Target, an NADPH-dependent FMN reductase-like domain-containing protein from Eubacteriales: MKVVAIYGSARKNGNGAALVERAISNFADKNPELKRYYLSDMDIKSCLGCFACRKKEMCVRKDDMNNLLQDMIESDFVIFSSPVYMYDASGDFRLMINRMYPMIGGEPGRYTKRHPGKKCMIIMTQGAPTIMFRGAGRNIKRIIKSFGFDVFGLVRLGFANEKEAAEKNKSVLRKIDRVCSKVMKSL

Starting design, a 69-residue minibinder: PSAEFIAKYTPEQLLFFYRGIQADAREAAAEGIDEDAPNARASRPENRPENKEFLRILKAVLRENFGPQ

In silico complex, binder last:
């Protein structure tokens, strides 16, 4: 079993990272091959809009995105995580998203999914309570589904600037565990 | 954490946030999407205890400053 964990926050010890580590812990008994990607540490250049990936099925641009994309394609499960900044995922997360075009084949209006049914979950954190900014998570989920992912859950944590907010929110921790349980049953 | 968050903002800013919450709720209802709950009403943001507490305090502040909302 191969698991890819993607950390869209620059805060490696923050509440978002704690939730990702909680999700990972659910697979400990499976001894997974685990790949952790901290987007803030990576050199990912912008998409050039060149369309070479339509023929080659991989991006021709060479940087840190290449291994990440290949690991996603080869994985059994992907854990996406990002804070909500300005009504959207982090800039680093959006940069990764813009380089994921190789997962889409075909033409506009007739797009195909090169890797349909890939399993993932999405974890998003925000300083505000989760009654606010619901649209950011909805939009990211829609985009990730368009790459061919089956999204097993979107987990949102509010008040995430508070120290240990992840550990104190038992409802969110239970939701992570339930999503991961569904994923394990599907494998 | 609700009271501390609310204390950071003016009543006018809080009214803006409240109208945003209402708009988000209308949009979510029209689309039938709930990001926090694959299937359960209790998992909806408006039914979470922390959000009920937040809305209770928010509405009280708005009522104090602008009247019924």

The site comprised a largely nonpolar target loop (A128 to M132), the nearby F159, and helical segments bearing the basic residues R134, R138 and K175. In the starting design, binder residues F5, F17, I21 and F54 covered the loop, and N51 hydrogen-bonded to its T130. Binder E27 and E31 formed salt bridges with target R138, and binder E46 with target R134. All structures and binding outcomes described here were predicted computationally, and none was measured.

## Candidate 1: R44T, P49A and E50Q

The predicted verdict on R44T, P49A and E50Q, relative to the starting design, was a gain. Binder loop residue R44 had made no persistent contact, whereas T44 hydrogen-bonded to target S171 and packed against S171 and K175. In the binder's third helix, E50 had only grazed target N169, while Q50 rested on target F159. Position 49 made no lasting contact in either form.

The binder also shifted on the site. Its D36 replaced E46 as a salt-bridge partner of target R134, its D24 reached the backbone of target G135, and its P45 left target I131 and R134. With three substitutions and a new pose, no single cause could be assigned. This candidate became the current lead.

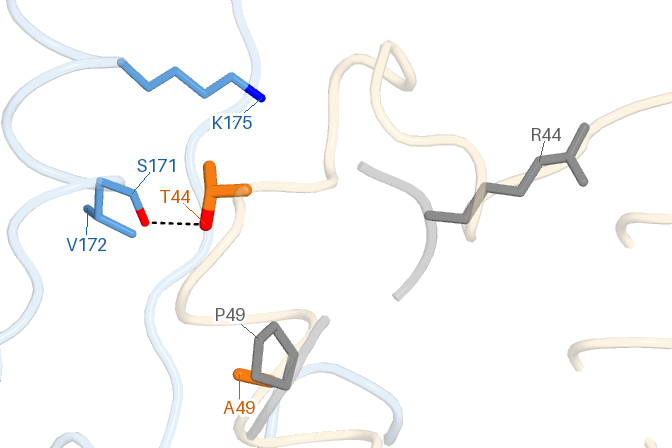
R44T and P49A near target S171, V172 and K175, with the old binder superposed on the new pose (old side chains gray, new ones orange, target residues blue). Dashes in these pictures mark polar contacts in a single prediction; some don't hold up in repeat predictions, and the text doesn't count them.

## Candidate 2: E46P

The E46P variant was predicted to bind the target less well than the current lead. E46, in the binder's third helix, had packed along target N169, K170 and S171 and hydrogen-bonded to the last two, with its own backbone also engaging S171. P46 lay against target S171, V172 and K175 but made none of these bonds, and several salt bridges elsewhere were rearranged. Proline has neither a polar side chain nor a backbone NH, which probably made it a poor partner for this stretch. The substitution was not kept.

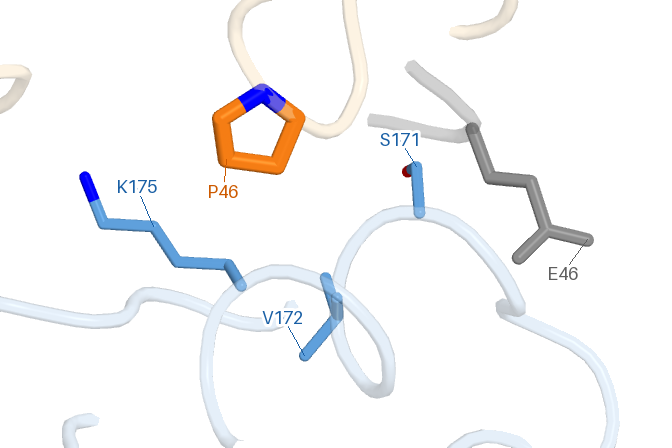
E46P near target S171, V172 and K175, with the old binder superposed on the new pose.

## Candidate 3: E35L

In a word, the prediction for E35L was worse. Binder loop residue E35 had packed against target R134 and R138 and formed salt bridges with both. L35 retained only the packing on R134. Binder D36 also lost its bridge to that arginine, while binder D24 gained one and released target G135. Leucine can lie along an arginine side chain but cannot offset its charge, a likely reason for the decline. E35 was retained.

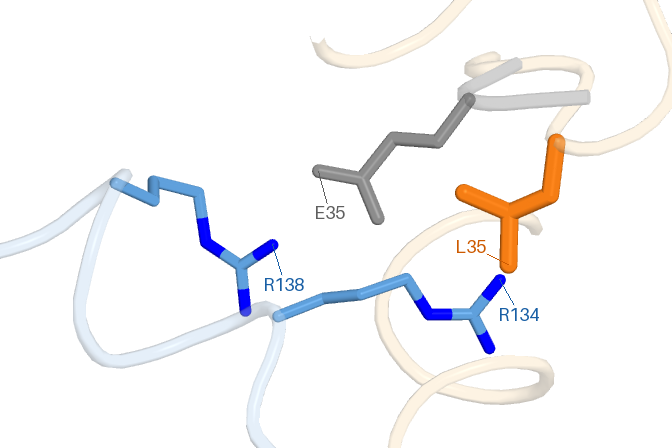
E35L with target R134 and R138.

## Candidate 4: N51K

According to the model, N51K greatly decreased binding to the target. From the binder's third helix, N51 had hydrogen-bonded to the target backbone at T130 and I131, bonded to the T130 side chain and packed on I131. The lysine variant could not be placed reliably on the target, so its contacts were unknown. A long, positive side chain may have been unable to fit where a compact amide had met the loop so closely. The current lead was unchanged.

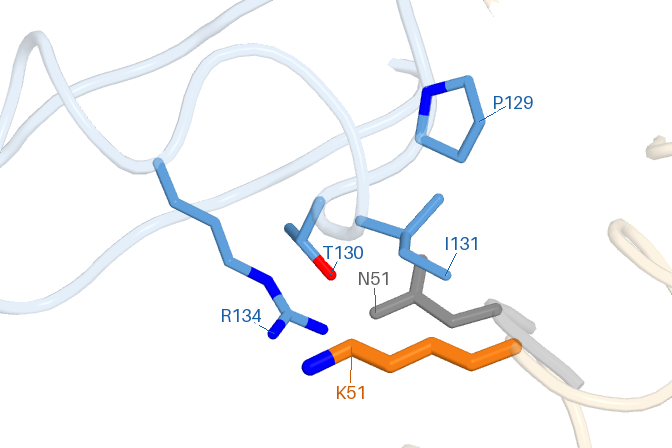
N51K with target P129, T130, I131 and R134.

## Candidate 5: E46Q

In the E46Q variant, predicted recognition of the target improved over the current lead. Q46 preserved the glutamate's hydrogen bonds to the target backbone at K170 and S171 and added one at K168. It gave up packing on K170 and a side-chain bond to S171, and binder T44 also lost its bond to S171. Glutamine is about the size of glutamate but can donate as well as accept hydrogen bonds, which plausibly suited the exposed target backbone. E46Q was carried forward.

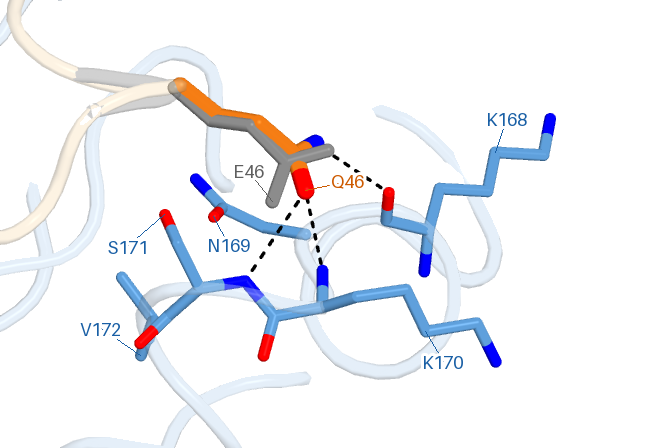
E46Q with target K168, N169, K170, S171 and V172.

## Candidate 6: N51S

For N51S, the computed verdict was a loss. Binder S51 still bonded to the side chain of target T130 and the backbone of I131, and still packed on I131, but missed the T130 backbone. New contacts from binder T44 to target S171 and from binder N47 to target T130 did not compensate. The shorter hydroxyl side chain apparently reproduced only part of the asparagine's network, and N51 stayed.

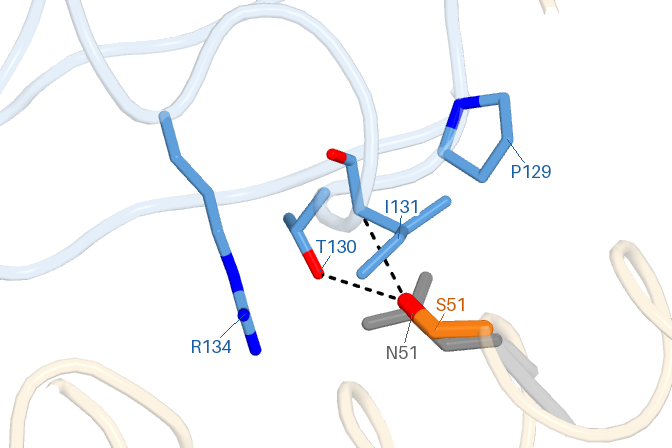
N51S with target P129, T130, I131 and R134.

## Candidate 7: F17E and D36N

The variant carrying F17E and D36N was expected to be a poorer binder than the current lead. F17, in the binder's second helix, had packed on target M132. E17 kept that contact and added a hydrogen bond to target Y87, but placed a charge against a nonpolar side chain. In the binder loop, D36N removed the salt bridge to target R134 and left no stable contact. Either change could have been responsible, and neither was kept.

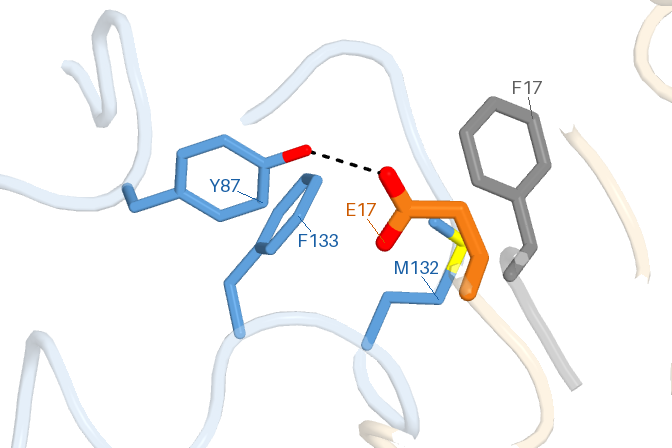
F17E with target Y87, M132 and F133.

## Candidate 8: R41D

The one-word forecast for R41D was better. Binder loop residue R41 had no sustained contact in the current lead. D41 formed salt bridges with target K141 and K175, packed on the target strand at G153 and L154, and hydrogen-bonded to the L154 backbone. Its own backbone bonded to K175. Alongside it, binder A42 settled on target L154 and R156, and binder T44 regained its bond to target S171. Reversing the charge near two lysines probably turned repulsion into attraction and let the loop lie closer. This candidate became the current lead.

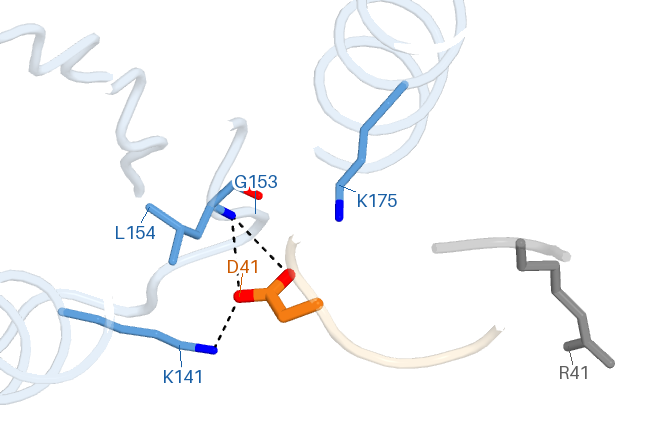
R41D with target K141, G153, L154 and K175, with the old binder superposed on the new pose.

## Candidate 9: D24Q, Q46W and N47Q

Modelling indicated that D24Q, Q46W and N47Q together weakened binding. In the binder's second helix, D24 had formed a salt bridge with target R138 and bonded to the G135 backbone. Q24 instead bonded to the target backbone at I131, F133 and R134. Binder W46 lost all of the glutamine's hydrogen bonds and merely packed on target S171. Binder Q47 kept the bond to the backbone of target R156 but lost the asparagine's contacts with T130 and N169.

Elsewhere, binder E27 lost its bridge to target R138, and binder D41 partly left the target strand. The loss of polar contacts offered a plausible explanation, although the three effects could not be separated. The set was discarded.

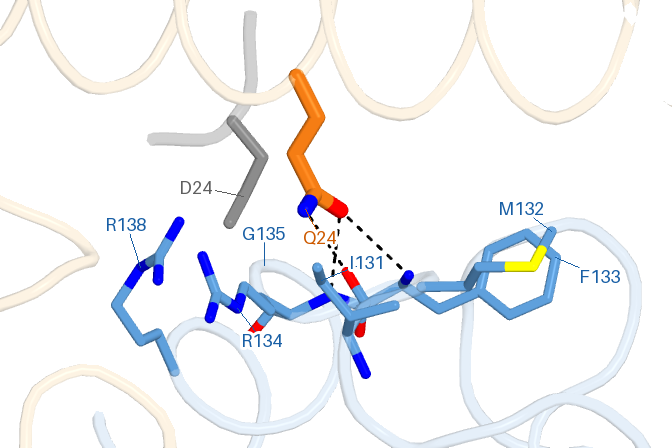
D24Q with target I131, M132, F133, R134, G135 and R138.

## Candidate 10: F5N, A28E and N51D

With F5N, A28E and N51D, computed recognition of the target was much poorer than in the current lead. F5, in the binder's first helix, had covered target A128, P129, M132 and F159, whereas N5 touched only F159. Binder A28 had scarcely reached target R138, while E28 formed salt bridges with both R134 and R138. Binder D51 retained the hydrogen bonds to target T130 and I131.

Lost aromatic packing may have outweighed the new bridges, and a charge at position 51 may have been costly beside the nonpolar loop. Neither explanation was tested alone, and none of the substitutions was carried forward.

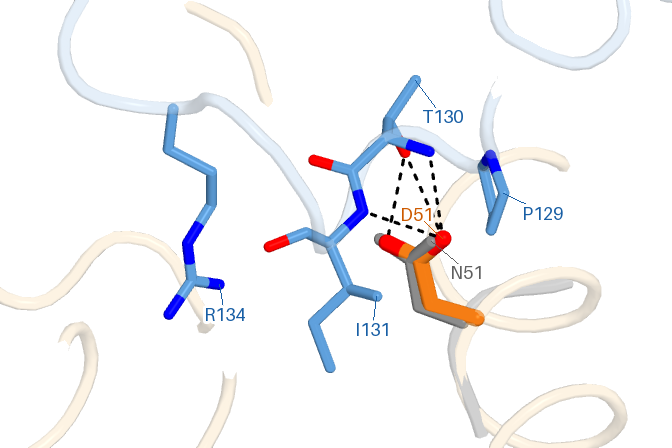
N51D with target P129, T130, I131 and R134.

## Candidate 11: F54R

The modelled verdict on F54R was a large loss. F54, in the binder's third helix, had packed on target P129, I131 and M132. No dependable bound arrangement emerged for the arginine variant. Replacing an aromatic ring with a flexible, charged group probably disrupted this hydrophobic cluster, and F54 was retained.

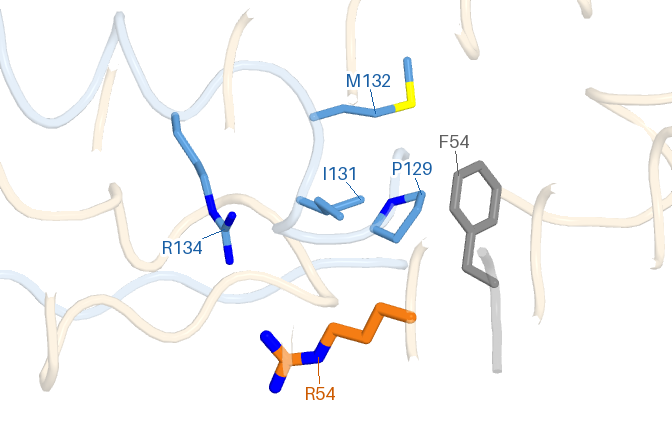
F54R with target P129, I131, M132 and R134, with the variant superposed on the earlier design's pose.

## Candidate 12: F16Y

The F16Y variant was predicted to bind about as well as the current lead. F16, in the binder's second helix, had only brushed target Y87, and Y16 held no regular contact. Binder D24 gained a bond to the backbone of target R134, without evident benefit. Position 16 appeared too peripheral for an added hydroxyl to matter, and the substitution was not adopted.

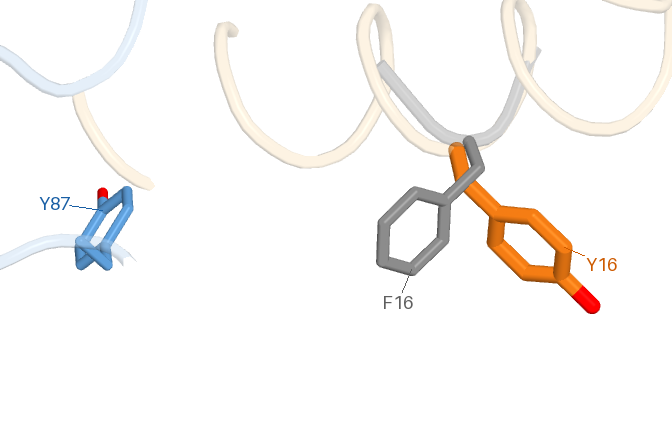
F16Y with target Y87.

## Candidate 13: F17Y

Put in one word, the expected effect of F17Y was neutral. Binder Y17 packed on target M132 as F17 had, and its hydroxyl found no target partner. Keeping the aromatic ring seemed sufficient to preserve this contact. The current lead remained in place.

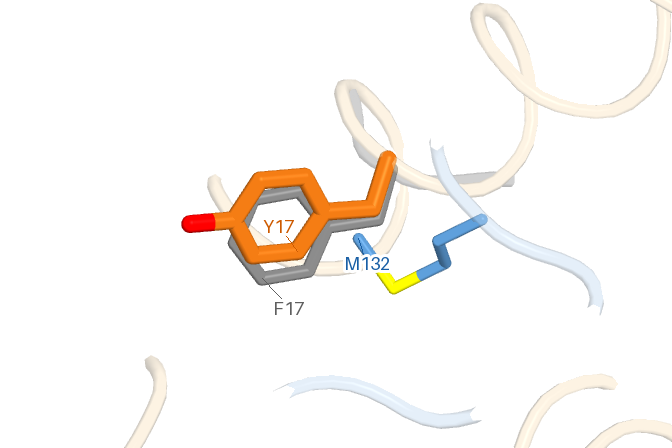
F17Y with target M132.

## Candidate 14: A42S and S43N

In the model, A42S and S43N together increased binding to the target. Both lay in the binder loop. A42 had packed on target L154 and R156, while S42 touched only R156. S43 had been at the fringe of target K175, and N43 made no consistent contact. The backbone of binder D24 gained a bond to target R138, but binder D41 lost its backbone bond to target K175 and binder T44 left target V172. These contacts did not readily explain the improvement. Both substitutions were carried forward.

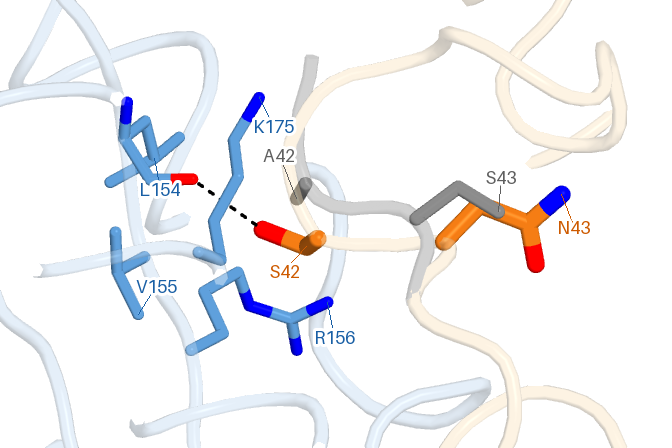
A42S and S43N with target L154, V155, R156 and K175.

## Candidate 15: A23D, N43S and Q46E

For A23D, N43S and Q46E combined, predicted recognition fell below that of the current lead. Binder positions 23 and 43 had no enduring target contact before or after. Binder E46 resumed its earlier contacts and lost the bond to the backbone of target K168. Binder D41 and T44 recovered their contacts with target K175 and V172, respectively. The decline agreed with the preference for glutamine in candidate 5, although the other two substitutions may have contributed. The set was not kept.

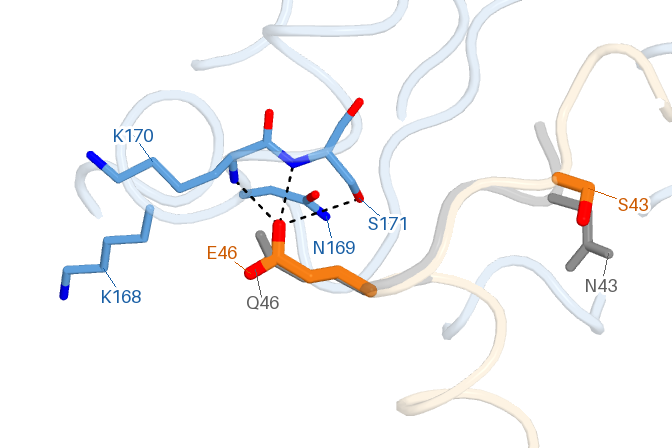
Q46E and N43S with target K168, N169, K170 and S171.

## Final design and requirements of the site

The best design overall was candidate 14: PSAEFIAKYTPEQLLFFYRGIQADAREAAAEGIDEDAPNADSNTPQNRAQNKEFLRILKAVLRENFGPQ

It carried R41D, A42S, S43N, R44T, E46Q, P49A and E50Q. Its interface was modelled with confidence, and its predicted binding was far better than that of the starting design.

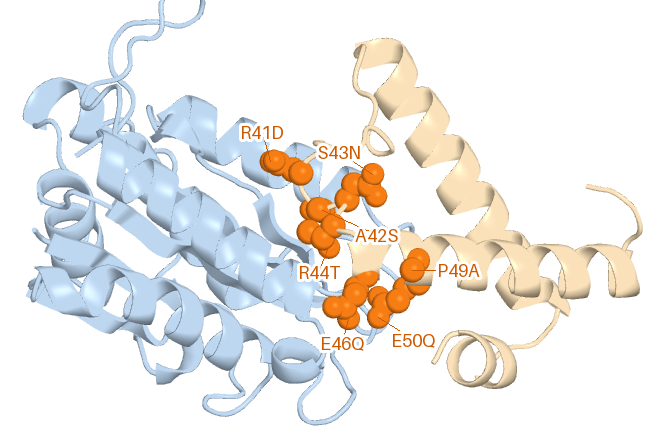
The whole final complex, with the target pale blue, the binder pale orange and side chains that differ from the start as orange spheres.

The predictions favored a hydrophobic cover for the target's A128 to M132 loop, supplied by binder F5, F17, I21, F54 and L55. Tyrosine was tolerated at position 17, while arginine at 54 was strongly disfavored. Against target T130 and I131, binder position 51 was best served by asparagine, with serine poorer and lysine much poorer. Binder position 46 favored glutamine, whose amide could engage the target backbone from K168 to S171. Binder T44 and N47 added neighboring hydrogen bonds, though neither was tested alone.

Around these contacts, the predictions favored acidic binder residues facing the target's basic ones. The clearest cases were D41 near target K141 and E35 near target R134 and R138, with D24, E27, E31 and D36 forming further salt bridges. The changes to avoid were a positive charge at binder position 41, removal of the charge at 35, loss of hydrogen bonding at 46 or 51, and charged or small polar replacements for the aromatic residues covering the target loop.